Designing a minibinder against a Flavobacterium transporter

This site on a Flavobacterium transporter poses a mixed chemical problem: its strands present greasy side chains to cover, alongside charged and polar groups that need hydrogen-bond partners once water is displaced. The binder has 92 residues. Every structure and binding effect described here is computed, not measured.

Target sequence, possibly one domain of the protein: MMTNKFTKIAIVLVMITQMSYGQWNKGKGNGYYKLAASSLVADEHFTSAKEKDPNITRGNFVVSAYGEYGISDKIDLIAYVPLLARVYQNKQVSGKTGNTISDGEAVNSIGDIDLGIRYGILKNDLIALSGTLKLGLPTGKKSGGTDGSLQTGDGEFNQLLQLDLGVPFKISGHNWYGKIYSGFNNRNNGFSDEYHFGGEIGSKFYDKVFIALKSSNVRSFNNGNLVGTGQGIFANNVEYTNLGLEAAYYISTKFGVSLNYTEILSGKITYAAPTYSAGLFLDIQ

Starting binder: DDDDDYFYVIDDPEQKRENRKLLMEFLKIMIEMLEYLLKHSNPDDIPEFLRSFLKVLLKFFKILLEFLEKIDEKDEEYYKKNGPPTRKIKRR

Structure prediction before any mutation:
């Protein structure tokens, strides 16, 4: 008889929306606001040994609102609200007996809200340096489905402190930017702390087409006291390296559409599948 | 052998249909909210550029909703003819 062992392996919901912290401060009264939908469907996951392994089909669908607003020339407010987060799994049946091992199930709810503040530490013609504090609020469901593995949030209070360093430059007469970041994410409810790092390079061509290549990386300190045992422990000790591409088109000077594609290049305890996203944005400069 | 270690994942058309229906219901709610806002607000409540953006957003949501309804129709026809696909997983 086929046991339910695959459904009890810690499976991680990857909700990497690839939150853009912007390149620099927005400036007083300026803002960027996006309404987006994203989809990830995984037939494989990265194991704790960082190997790709086939698994039950899991999907993640999110409709979200994102915003950045400059309350002054050096201070921005940031918010991410996953208005509708759906996590589901397909039905699994035994190949030997034909009996159902697990039913298809879904959880639909609001996800974990992020609220942040960015402070511009230094800006001159050569670089921009900023610091961000982002609070991840446990507003989503930390446990759902029969075995508790369908989550729309991690159940944690996340406090991310991040530094971003940006550099403008020119290639063939076009203005480009590069950015790197590093950060530390503290967690209070037993999940391990994390360090975050990554980079982005991009340009807006002809005042209409924005293209950016992005990488984000998360590593676990493995210092939490929640281990992958039993129900309700998901997304602890997740690690990944991803690579993302954003393409956006400005329909007017203030609003447009964007498309995002993110591939997970390597990982631990997370889905091994790409994320597709599309959104409508308002860019007030 | 393979049969002893295999299980099947049903590529469940009901999950796909539920995903699409949830997006469609969200769009319907957003359309209703935008229509109410645009009908019942005055120029002093909403800057003109934002009102124009909301009108464009409303039109886009309506077009997207119609497109999703069309896809829903075609998927129903496909699954009635072909049944749900399955994916075999060999346990290691």
């Amino acid at each position: 008889m086929m046991t339910n062992k695959f459904t009890k392996i810690a499976i991680v919901l990857v909700m990497i929306t690839q939150m853009s912290y912007g390149q620099w401060n927005k400036g007083k009264g300026n803002g960027y606001y996006k309404l987006a939908a994203s989809s990830l469907v995984a037939d494989e996951h990265f194991t704790s040994a960082k190997e790709k392994d086939p698994n039950i089909t899991r999907g993640n669908f999110v409709v979200s609102a994102y915003g950045e607003y400059g309350i002054s020339d050096k201070i921005d407010l940031i918010a991410y609200v996953p208005l509708l987060a759906r996590v589901y799994q397909n039905k699994q049946v035994s190949g030997k007996t034909g009996n159902t091992i697990s039913d298809g199930e879904a959880v639909n709810s609001i996800g974990d809200i992020d609220l942040g503040i960015r402070y511009g530490i230094l800006k001159n013609d050569l670089i921009a340096l900023s610091g961000t504090l982002k609070l991840g609020l446990p507003t989503g469901k930390k446990s759902g489905g029969t075995d508790g593995s369908l989550q729309t949030g991690d159940g944690e209070f996340n406090q991310l402190l991040q530094l971003d360093l940006g550099v403008p430059f020119k290639i063939s007469g076009h203005n480009w930017y590069g950015k790197i970041y590093s950060g530390f994410n503290n967690r209070n409810n037993g999940f391990s702390d994390e360090y975050h790092f990554g980079g982005e390079i991009g340009s807006k061509f002809y005042d209409k087409v924005f293209i950016a290549l992005k990488s984000s990386n998360v590593r676990s300190f493995n210092n939490g006291n929640l281990v992958g045992t039993g129900q309700g422990i998901f997304a602890n000790n997740v690690e990944y390296t991803n690579l993302g591409l954003e393409a956006a088109y400005y329909i007017s000077t203030k609003f447009g559409v964007s498309l995002n594609y993110t591939e997970i290049l390597s990982g631990k305890i997370t889905y091994a599948a790409p994320t597709y996203s599309a959104g409508l944005f308002l860019d007030i400069q | 052998d393979d049969d002893d270690d295999y299980f099947y994942v049903i590529d469940d058309p009901e999950q796909k249909r539920e995903n699409r229906k949830l997006l469609m219901e969200f769009l319907k709610i957003m359309i209703e909210m935008l229509e109410y806002l645009l009908k019942h607000s005055n120029p002093d409540d909403i800057p003109e550029f934002l009102r124009s953006f909301l009108k464009v957003l409303l039109k886009f949501f309506k077009i997207l909703l119609e497109f999703l309804e069309k896809i829903d129709e075609k998927d129903e026809e496909y699954y009635k003819k072909n049944g749900p696909p399955t994916r075999k997983i060999k346990r290691r």

What does p.Lys16Asp/p.Asn19Thr do to the starting binder? Predicted affinity is much higher, making this the best design so far. In the binder's first helix, Thr19 keeps asparagine's hydrogen bond to target Arg86 and trades packing against target Tyr88 for Phe61, which may suit its methyl group. Position 16, previously free, grazes target Tyr88. Neither substitution can be credited alone.

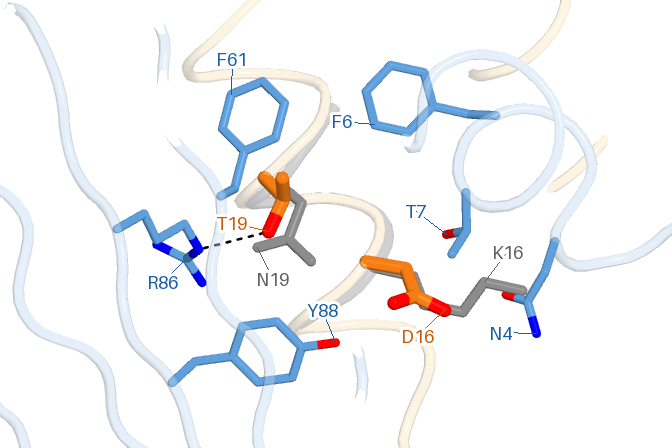
The p.Lys16Asp/p.Asn19Thr substitutions, with old side chains gray, new ones orange, and target residues including Phe61, Arg86 and Tyr88 blue. The close-ups each come from a single predicted structure, whose polar contacts are dashed; the description keeps to bonds found in a majority of the models.

How does p.Gln15Leu/p.Phe49Tyr fare on that background? It has lower predicted affinity and is dropped. Binder Gln15 hydrogen-bonds to target Arg86, whereas leucine can do so only through its backbone, a possible cost despite its added packing. In the binder's second helix, Tyr49 touches target Lys254 and Ile284 as phenylalanine does.

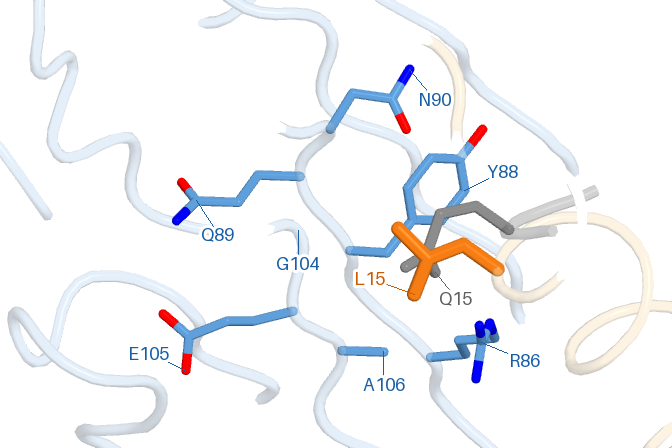
The p.Gln15Leu substitution beside target Arg86, Tyr88, Gly104 and Glu105.

What follows from p.Thr19Ser/p.Asp75Leu? Affinity is predicted to be lower than for the best design so far. Serine retains the hydrogen bond to target Arg86 but loses threonine's packing against it and Phe61, suggesting that the methyl group matters. Binder position 75 makes no lasting contact in either form.

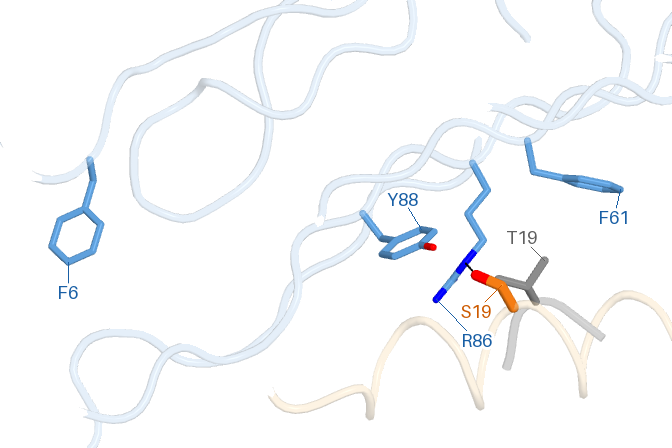
The p.Thr19Ser substitution near target Phe61 and Arg86.

What happens with p.Asp16Tyr/p.Leu68Ile/p.Ile71Asn? Predicted affinity is much lower. Binder Tyr16 rests more fully against target Tyr88, but the binder shifts and its first strand changes backbone partners. Binder positions 68 and 71 lack steady target contacts before and after, so any effect there may come through the fold.

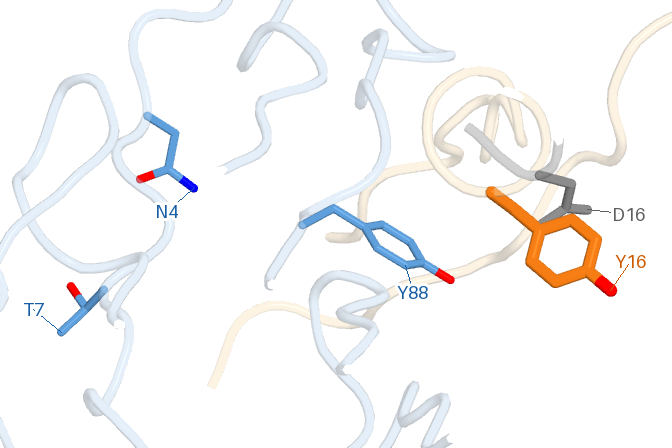
The p.Asp16Tyr substitution with target Asn4, Thr7 and Tyr88.

How does p.Ile10Val/p.Gln15Leu compare with the best design so far? Its computed affinity is lower. In the binder's first strand, the shorter Val10 keeps the backbone hydrogen bond to target Lys91 but stops packing against it. Binder Leu15 again offers target Arg86 only a backbone bond. Either loss could contribute.

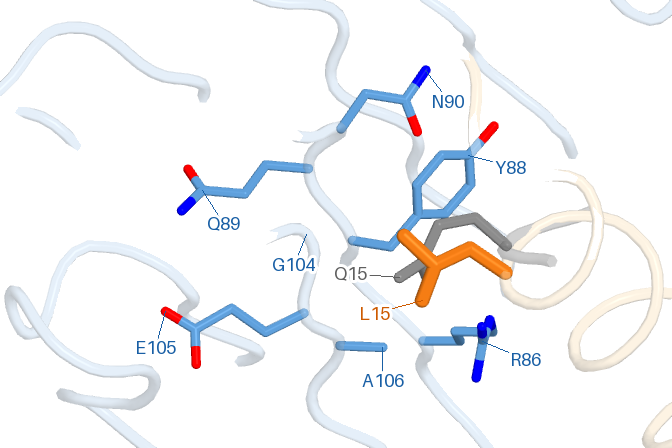
The p.Gln15Leu substitution among target Arg86, Tyr88 and Gly104.

What is the effect of p.Phe49Val/p.Ile71Gly? The pair lowers predicted affinity. Valine still reaches target Lys254 but loses the ring's contact with target Ile284. Glycine, like the isoleucine it replaces, has no steady target partner, though it may destabilize the binder's second helix.

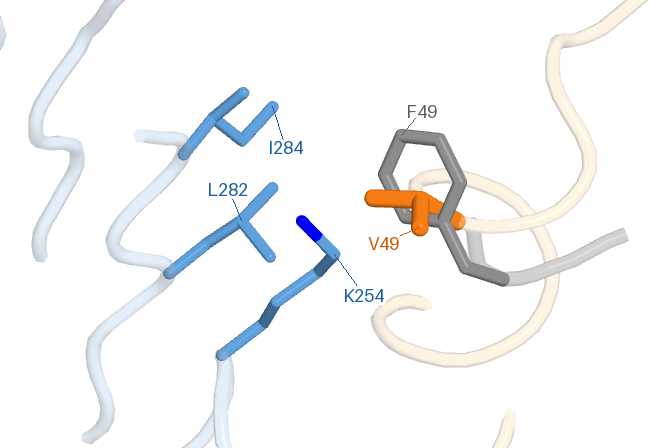
The p.Phe49Val substitution near target Lys254 and Ile284.

And p.Ile71Trp/p.Ile89Gln? Modelled affinity is lower. Binder position 71 stays out of contact, and Gln89, in the second strand, meets target Pro54 as isoleucine does. Binder Val9 loses its packing against target Ile56, but the contacts offer no clear cause.

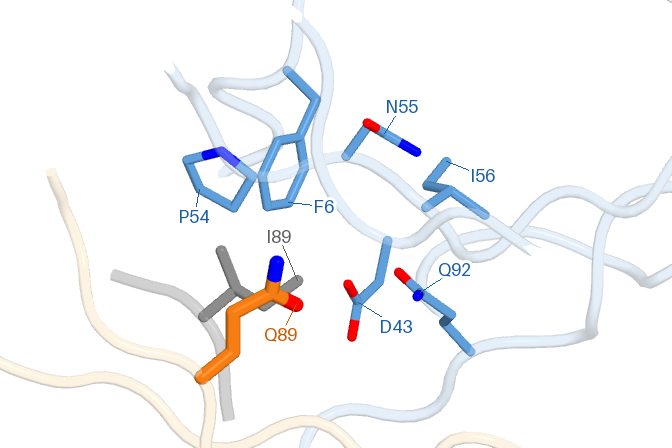
The p.Ile89Gln substitution beside target Pro54 and Ile56.

Where does p.Gln15Glu/p.Asp75Ala/p.Ile89Val land? It is lower in predicted affinity. Binder Glu15 forms a salt bridge with target Arg86 but gives up glutamine's packing against target Tyr88, so the charge pair may not repay that loss and the cost of shedding water. Binder Val89 still meets target Pro54, and Ala75 has no steady partner.

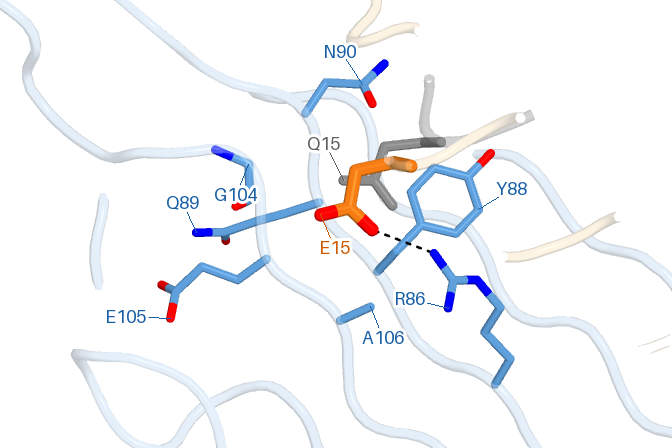
The p.Gln15Glu substitution with target Arg86, Tyr88 and Glu105.

What comes of p.Thr19Trp/p.Arg20Leu/p.Arg87Glu? Predicted affinity is lower, and the binder sits differently. Its Trp19 leaves target Phe61 and Arg86 for the stretch from Asn108 to Ile110, perhaps because it is too bulky, and its Leu20 picks up target Asn108. Binder Glu87 loses arginine's contacts with target Asp43, Asn55 and Thr57, plausibly repelled by the aspartate.

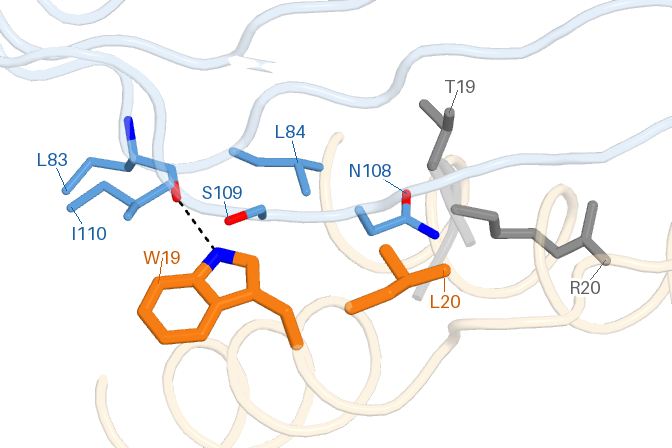
The p.Thr19Trp/p.Arg20Leu substitutions near target Leu83, Asn108 and Ile110, with the old binder laid onto the new pose.

How does p.Phe7Leu/p.Ile10Val/p.Arg20His perform? Computed affinity is lower, so the first variant remains the best design so far. Binder Leu7 keeps target Gln92 and adds Ile101, while binder His20 just brushes target Ala10. Binder Val10 touches target Val93 but loses the backbone bond to target Lys91, which may loosen the strand pairing.

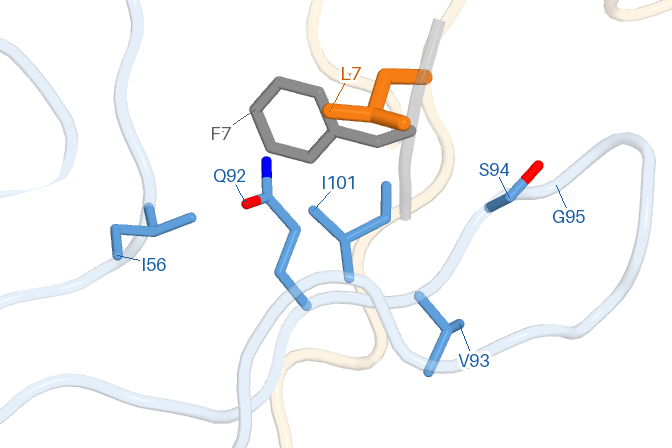
The p.Phe7Leu substitution beside target Gln92 and Ile101.

What does p.Asp12Asn/p.Pro13Ala/p.Leu23Phe bring? Predicted affinity is higher, and all three substitutions are carried forward. Where binder Leu23 touches only target Phe61, the larger ring also covers Val63, plausibly burying more nonpolar surface. Binder Asn12, in a loop, packs more closely against target Asn90, while binder position 13 stays out of contact. Their separate shares are unknown.

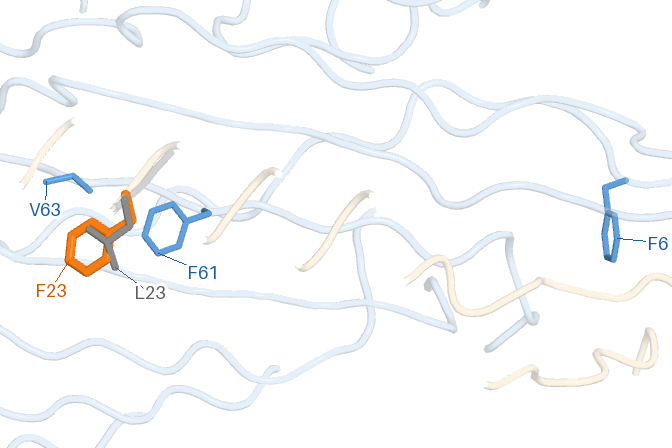
The p.Leu23Phe substitution with target Phe61 and Val63.

What about p.Gln15Arg/p.Glu18Leu/p.Phe26Met? Affinity is predicted to be much lower. The variant cannot be placed reliably, so its contacts are unknown. Replacing a hydrogen-bond partner of target Arg86 with another arginine, while removing a nearby glutamate, could cause repulsion. The binder also gives up the ring that lies against target Val63.

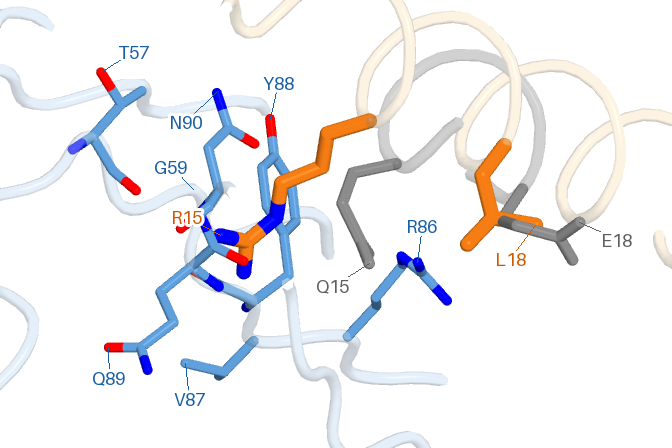
The p.Gln15Arg/p.Glu18Leu substitutions near target Arg86 and Tyr88, with the variant laid onto the earlier design's pose.

Which way does p.Phe49Tyr/p.Ser52Asp go? With higher predicted affinity, it becomes the best design so far. Binder Tyr49 keeps target Lys254 and Ile284, and binder Asp52 newly grazes target Phe255. The binder's first strand also rearranges its backbone bonds. Aspartate might complement the nearby lysine, but no salt bridge appears, and the contacts leave the gain unexplained.

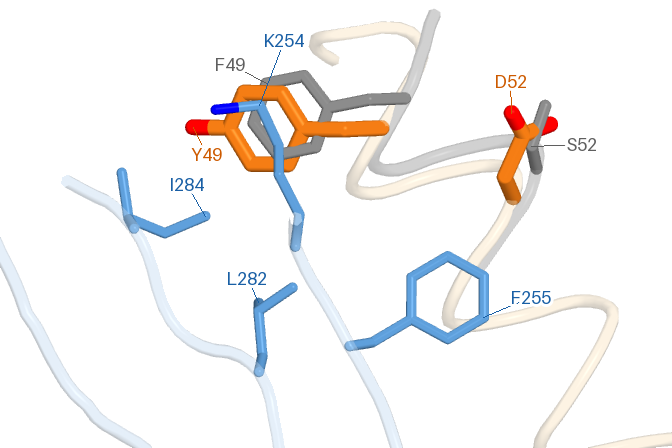
The p.Phe49Tyr/p.Ser52Asp substitutions beside target Lys254, Phe255 and Ile284.

What results from p.Phe7Ile/p.Ile89Val? Predicted affinity is higher, and both are kept. Binder Ile7 preserves the backbone bond to target Gly95, while binder Val89 loses target Phe6 and only skims Pro54 and Asn55. Binder Phe23 gains target Ala37. Isoleucine's preference for strands may help, though neither substitution is tested alone.

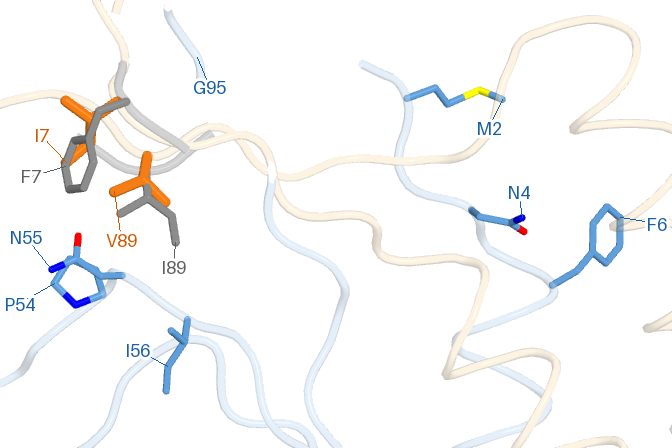
The p.Phe7Ile/p.Ile89Val substitutions with target Phe6, Pro54, Asn55 and Gly95.

This last variant is the best overall, with a confidently modelled interface and much higher predicted affinity than the start: DDDDDYIYVIDNAEQDRETRKLFMEFLKIMIEMLEYLLKHSNPDDIPEYLRDFLKVLLKFFKILLEFLEKIDEKDEEYYKKNGPPTRKVKRR

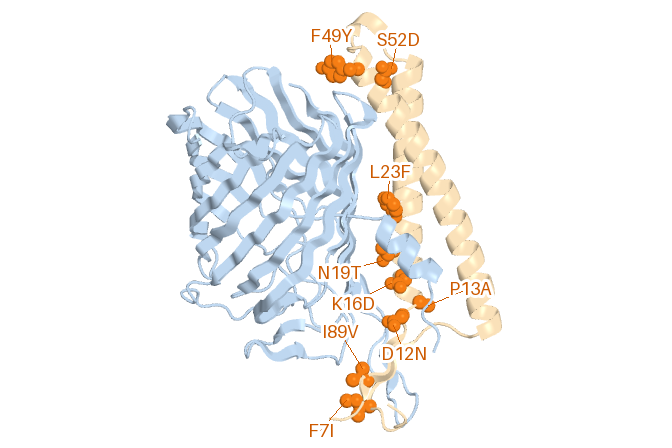
The final complex, with the target pale blue, the binder pale orange, and side chains that differ from the start as orange spheres.

The predictions favor a binder whose residues 7 to 11 pair with the target backbone at Lys91, Val93 and Gly95. Around target Arg86, they favor neutral side chains that both hydrogen-bond and pack, namely binder Gln15 and Thr19. Nonpolar binder Leu22, Phe23 and Phe26 cover the target patch formed by Phe61, Val63 and Leu84. Aromatic binder Tyr49 and Phe53 lie against target Ile284 and Phe255 respectively, and binder Arg87 supplies a positive partner for target Asp43.

Because substitutions always come in groups, the cautions are inferences. In the binder, the predictions disfavor leucine or a charged residue at 15, serine or tryptophan at 19, shortening to valine at 10 or 49, and charge reversal at 87. Every variant that replaces binder Ile71 also has lower predicted affinity, so a residue with little target contact is not necessarily free to change.